# A helical minibinder against a DUF3199 family protein

The starting design was a 65-residue minibinder that laid its second and third helices against the target, a DUF3199 family protein from Eubacteriales, or possibly one domain of it.

Target: MADRPWVTPEEVKEYSEIPAVQQRSDARLTVDIARAEQYVITYTHNSFKEGDLPQAVKTAVLILAEAYGHNSAIAAREVKSETFDDYSYTAETSQISIEALDLAALLDDYVKAEPRNGVTLRMRKL

Starting binder: DFDAFVEALMRFIVSRAAAKAASSSSSSSSAESAARRMMRRMRRARRFLSREEFIRYLRRILRRL

Structure prediction before any mutation:
């Protein structure tokens, strides 16, 4: 059970250069990490319960947790600052697209080939 | 020289991605921010991956572009 969380909120803060993520509470980052882990588990069909966590998977979790934290912080600001003009630039107010993170480039080597269901069609679903 | 090669490859990838994003974005400032984040992600991934893993990672990103 100590295997999850795969990274700590401190590691996410040290990884990130985004001020909103660096200032984000440990409790909130813990949720972002859990979301990132679930995404990875779903994508790879692998829970990584046994053995060491691959560095590429750890990297993917850090990238994804940063993006989740950033997007959540921006959404909260948009609700709070709805009365403000467009004074902020896209760098701080732009959502990070999960698709743009290139997570497949990190995770594809760790996708389990098939569950034992008799048919392997996962290549078509990407 | 491996370090020089990967630096050039990363710059090429980011340049291609930024050009593609700029053509679909209403703001060049947004495209520049995304490019900086992408370069940073790739440089940070280099710290975790072996040389072979990192080249494969970069190749996969480039193929998707």
């Amino acid at each position: 059970m100590a295997d999850r969380p795969w990274v700590t909120p401190e590691e996410v803060k040290e990884y990130s250069e985004i001020p909103a993520v660096q200032q984000r509470s440990d409790a909130r980052l813990t949720v972002d990490i859990a979301r990132a882990e679930q995404y990875v588990i779903t994508y790879t069909h692998n829970s990584f319960k046994e053995g060491d966590l691959p560095q590429a998977v750890k990297t993917a979790v850090l990238i994804l947790a940063e993006a989740y934290g950033h997007n959540s912080a921006i959404a909260a600001r948009e609700v709070k600052s709805e009365t403000f003009d467009d004074y902020s630039y896209t760098a701080e107010t732009s959502q990070i697209s999960i698709e743009a993170l290139d997570l497949a480039a990190l995770l594809d080597d760790y996708v389990k080939a098939e569950p034992r269901n008799g048919v392997t069609l996962r290549m078509r679903k990407l | 020289d491996f370090d020089a090669f990967v630096e050039a490859l990363m710059r090429f990838i980011v340049s291609r991605a930024a050009a593609k994003a700029a053509s679909s974005s209403s703001s060049s400032s947004s495209a520049e921010s995304a490019a900086r984040r992408m370069m940073r992600r790739m440089r940070r991934a280099r710290r975790f991956l072996s040389r072979e893993e990192f080249i494969r990672y970069l190749r996969r990103i480039l193929r998707r572009l």

From helix 2, the binder's Arg40 and Arg44 paired with the target's Glu17 and Glu66, while Arg41 lay against Ile63 and Leu101. Phe48 and Leu49 covered the target helix bearing Gln55, Ala56, Thr59 and Leu62. From helix 3, Tyr57 and Ile61 rested on the target's Asp102 to Leu106 stretch, and Arg56 and Arg60 reached its Asp109.

Nothing was tested at the bench: all structures and binding effects here are computed predictions. Each variant was built on, and compared with, the best design so far, called the template.

## The charged faces of helices 2 and 3

With R60K and R64K together, the variant was expected to bind about as well as the template. Lys60 kept arginine's contact with the target's Ala105 and its salt bridge to Asp109, while Lys64 only grazed Ala104, where Arg64 had made no lasting contact. Both mutations preserved charge, and neither was kept.

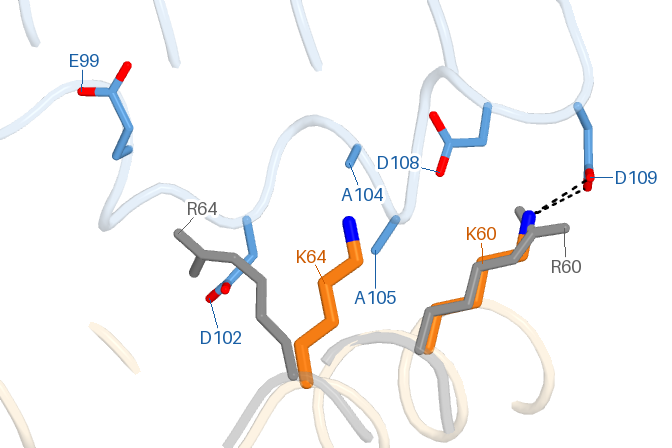
R60K and R64K near the target's Ala105 and Asp109, with old side chains gray, new ones orange and target residues blue. Only one of the repeated predictions is pictured each time, with dashes for its possible hydrogen bonds; some don't hold up in repeat predictions, and the text doesn't count them.

S30A, in helix 2, also left predicted binding essentially unchanged. Neither serine nor alanine engaged the target, and Ser30 stayed.

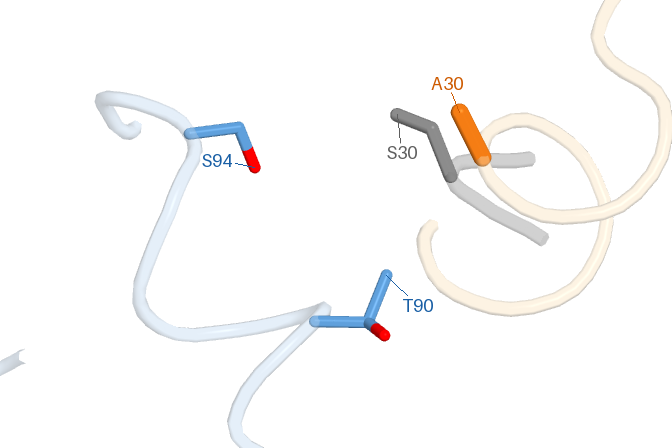
S30A with the target's Thr90 and Ser94.

R37W was expected to make a far weaker binder. Arg37, on helix 2, had no stable target contact to lose, yet with tryptophan the complex could not be reliably modelled. The contacts do not explain this, though the large indole may have been hard to accommodate.

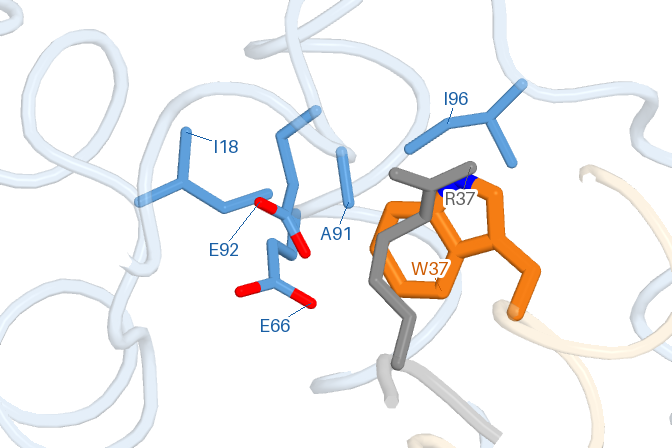
R37W with the target's Glu66, Glu92 and Ile96.

The R60Y variant was likewise predicted to be a much weaker binder, with no dependable docking position. Arg60 had lain over the target's Ala105 and paired with Asp109. A rigid, bulky ring may suit that acidic edge poorly.

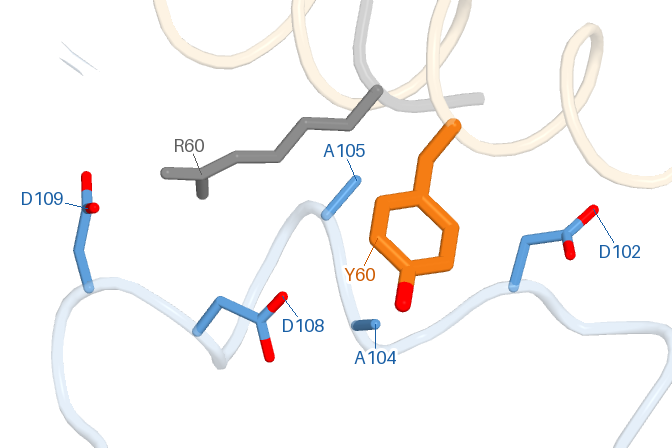
R60Y with the target's Ala105, Asp108 and Asp109.

Reversing a helix 2 charge with R44E gave a far weaker expected binder, again without a credible complex. Arg44 had packed against the target's Tyr15, hydrogen-bonded to its backbone and formed a salt bridge with Glu66. Glutamate cannot donate that hydrogen bond and would probably be repelled by Glu66 and Glu17.

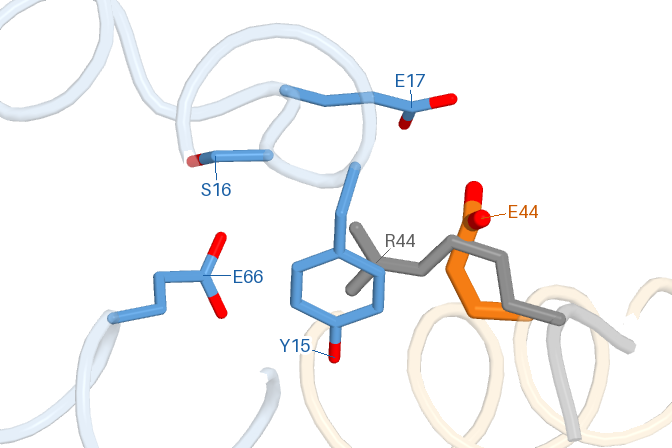
R44E with the target's Tyr15, Glu17 and Glu66.

## Helix 1 and the length of helix 2

Combining A17R and F48L was expected to give a stronger binder. On helix 1, Arg17 reached the target's Asp102, whereas alanine had made no contact. At the end of helix 2, Phe48 had rested on Thr59 and Leu62; the smaller leucine lay against Thr59 and Tyr15 and made a backbone hydrogen bond to Gln55. The binder's Arg60 also picked up Asp108, and Ile61 reached Ala105. Both mutations entered the template, though this variant could not separate their effects.

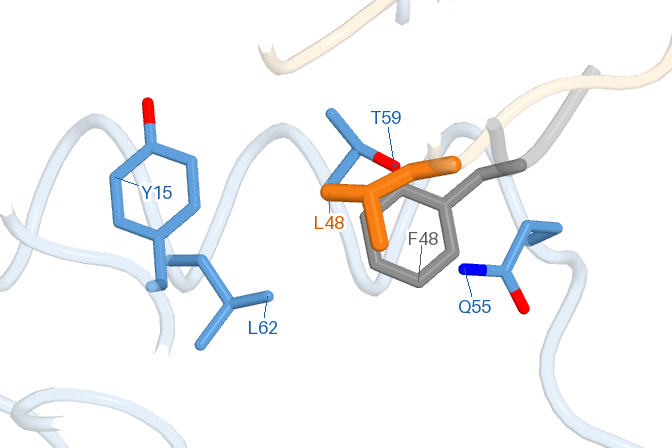
F48L with the target's Tyr15, Gln55, Thr59 and Leu62.

R37Y produced a stronger predicted binder and was carried forward. In this template, Arg37 touched the target's Ile96 and paired with Glu92. Tyrosine gave up Glu92, stayed on Ile96 and hydrogen-bonded to Glu66. The binder's Arg41 gained a salt bridge to Asp102 and a hydrogen bond to the Leu101 backbone, while the recent Arg60 and Ile61 contacts lapsed. Tyrosine's slimmer, hydroxyl-tipped ring may fit where tryptophan did not, although the two were tried on different templates.

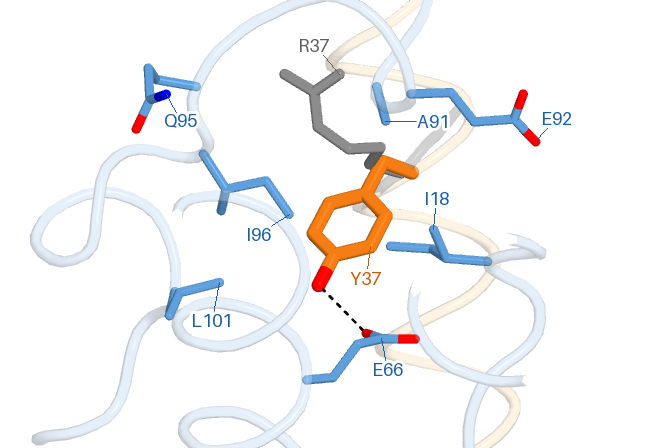
R37Y with the target's Glu66, Glu92 and Ile96.

One turn earlier, S33R was also expected to yield a stronger binder, and it joined the template. Serine had only brushed the target's Ala91, but the longer, positive arginine reached Glu92, plausibly replacing the salt bridge Arg37 had made. The binder's Arg60 regained Asp108, and Ile61 returned to Ala105.

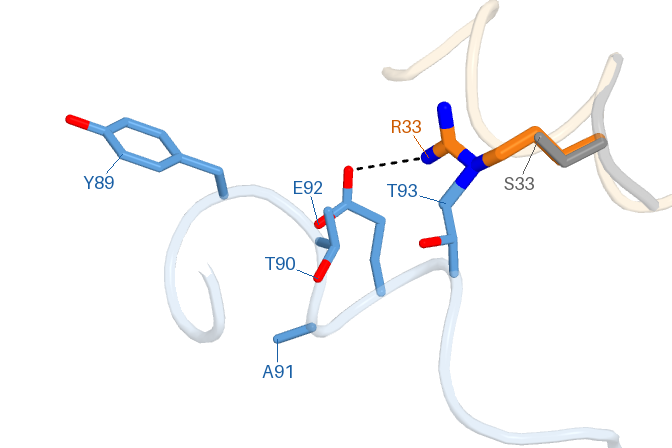
S33R with the target's Ala91 and Glu92.

## Opposite the target's aspartates

R60S made no appreciable difference to expected binding. Serine still touched the target's Ala105 but lost the salt bridges to Asp108 and Asp109. Those bridges thus seemed dispensable, suggesting that tyrosine's bulk had mattered more than the missing charge. The template kept Arg60.

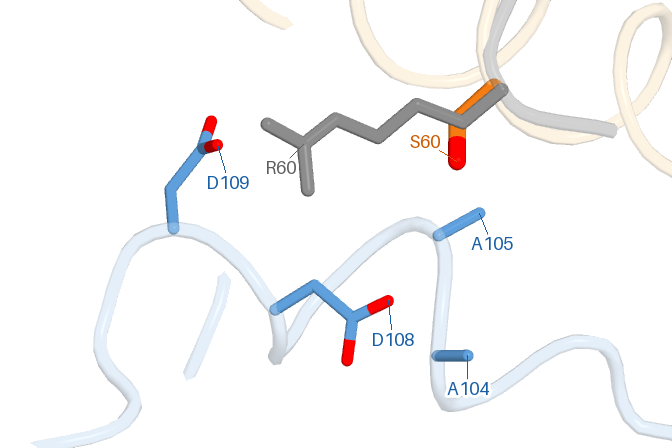
R60S with the target's Ala105, Asp108 and Asp109.

The reversion R17A was predicted to be an equally good binder. It removed the salt bridge to the target's Asp102, and the binder's Arg60 let go of Asp108. This pointed to F48L as the likelier source of the earlier joint gain, although the template had since changed. Arg17 was retained.

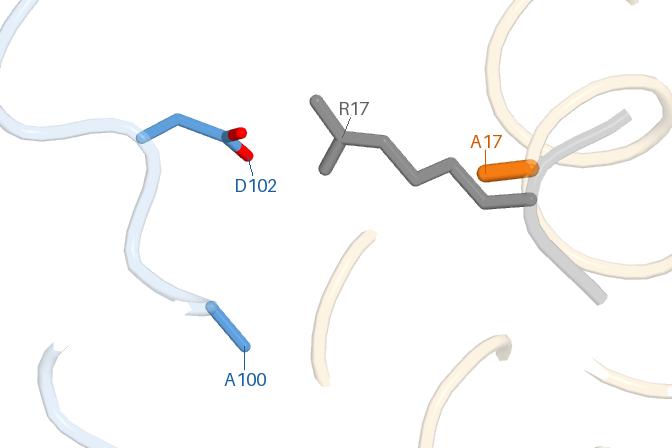
R17A with the target's Ala100 and Asp102.

## Around the target's Tyr15 and Thr59

With R44T, the design was expected to be a weaker binder. Threonine still touched the target's Tyr15 but lost arginine's hydrogen bond to that backbone, its packing on Glu17 and its bridge to Glu66. The binder's Arg40 took over the Glu17 and Glu66 contacts and Tyr37 reached Leu101, but Leu48 left Tyr15, and Arg41 and Arg60 also lost interactions. Threonine was probably too short to span this site.

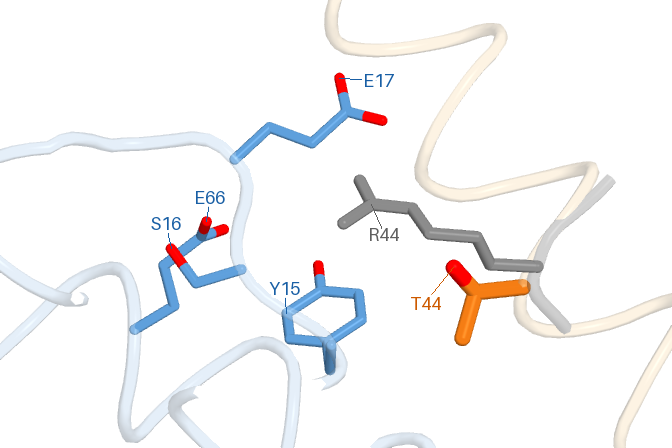
R44T with the target's Tyr15, Glu17 and Glu66.

Next door, A45V gave a stronger expected binder and became the template. Alanine had scarcely reached the target's Thr59, whereas valine packed against it. The extra methyl groups presumably filled a small gap, outweighing the loss of the hydrogen bond from the binder's Arg41 to the Leu101 backbone.

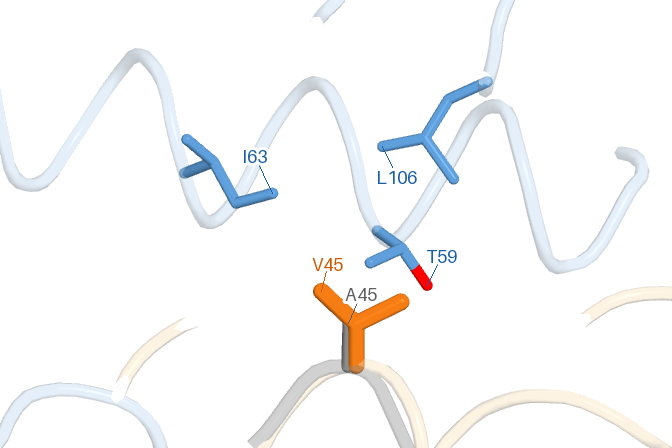
A45V with the target's Thr59, Ile63 and Leu106.

## The flanks of helices 2 and 3

S29E was expected to be neither a stronger nor a weaker binder. At this end of helix 2, neither serine nor glutamate engaged the target, so the charge had no evident partner. It was not adopted.

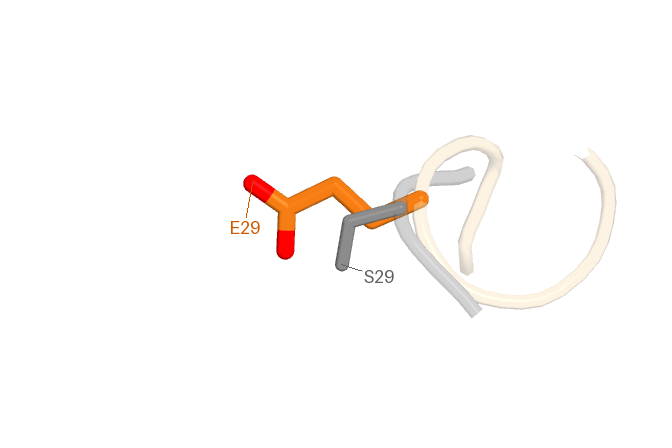
S29E, with no target residue close enough to be drawn.

Predicted binding also held level with A34M and I61L, and both were left behind. Position 34 on helix 2 made no stable contact as alanine or methionine. On helix 3, leucine covered the target's Asp102 and Ala105 just as its isomer had.

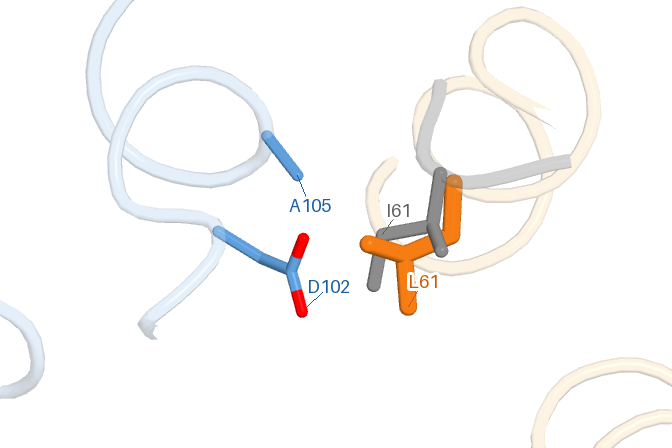
I61L with the target's Asp102 and Ala105.

## The connecting loop and its neighbours

The L49K variant was expected to be a much weaker binder, and no convincing complex emerged. From the loop between helices 2 and 3, Leu49 had packed against the target's Gln55 and Ala56. Lysine would probably bring a poorly compensated charge into that contact.

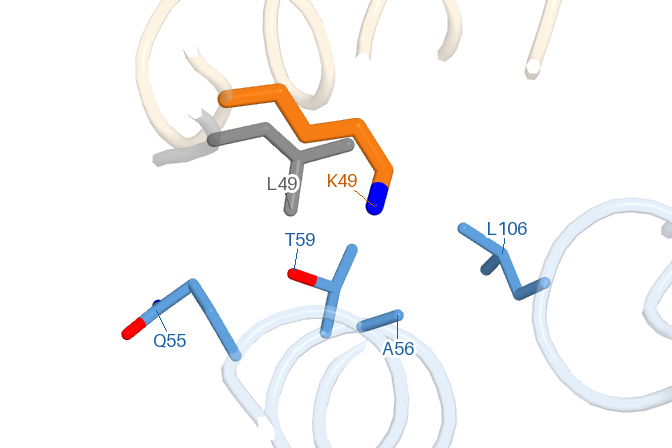
L49K with the target's Gln55, Ala56, Thr59 and Leu106.

Together, R44L and E53W made a weaker predicted binder and were dropped. Leu44 kept only the packing on the target's Tyr15, losing the backbone hydrogen bond, Glu17 and Glu66. On helix 3, Glu53 had skimmed Gln55 and Tyr110, while tryptophan settled against Ala56, Leu106 and Tyr110. The binder's Tyr37, Arg40 and Arg41 gained contacts, while Arg60 lost Asp108 and Ile61 lost Ala105. The other position 44 variants made R44L the likelier cause, but E53W was never tried alone.

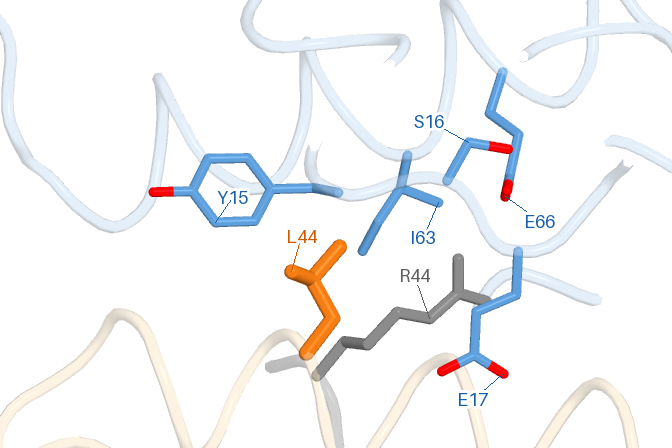
R44L with the target's Tyr15, Glu17 and Glu66.

## The whole interface

The best design carried A17R, S33R, R37Y, A45V and F48L, and was expected to be a far stronger binder than the starting one. In its confidently modelled complex, the binder's Arg64 paired with Asp108, though the bridge from Arg33 to Glu92 no longer stood out.

Final binder: DFDAFVEALMRFIVSRRAAKAASSSSSSSSAERAARYMMRRMRRVRRLLSREEFIRYLRRILRRL

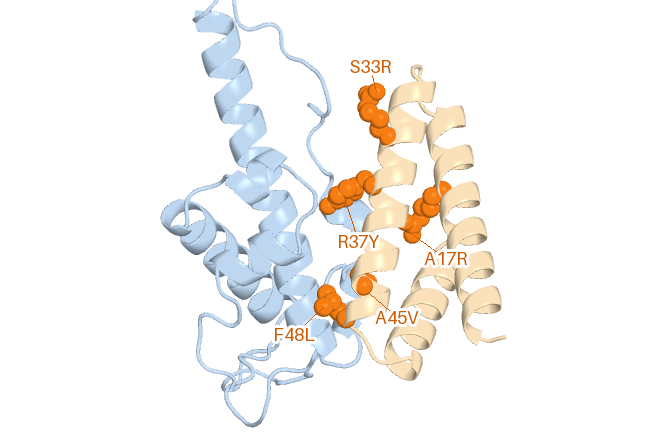
The final complex, with the target pale blue, the binder pale orange and side chains that differ from the start as orange spheres.

The predictions favored arginine at binder position 44, where it could reach both the target's Tyr15 backbone and Glu66. Beside it they favored aliphatic side chains, Val45, Leu48 and Leu49, over the target surface from Gln55 to Thr59. Tyrosine suited position 37, between Glu66 and Ile96, and arginine suited position 33, near Glu92. The binder's Arg41 against Ile63 and Leu101, Tyr57 against Leu106 and Arg56 opposite Asp109 persisted but were never varied.

The salt bridges from positions 17 and 60 appeared individually optional, and positions 29, 30, 34, 61 and 64 tolerated the mutations tried. The predictions argued against replacing Arg44, above all with an acid, and against lysine at 49, tryptophan at 37 or tyrosine at 60.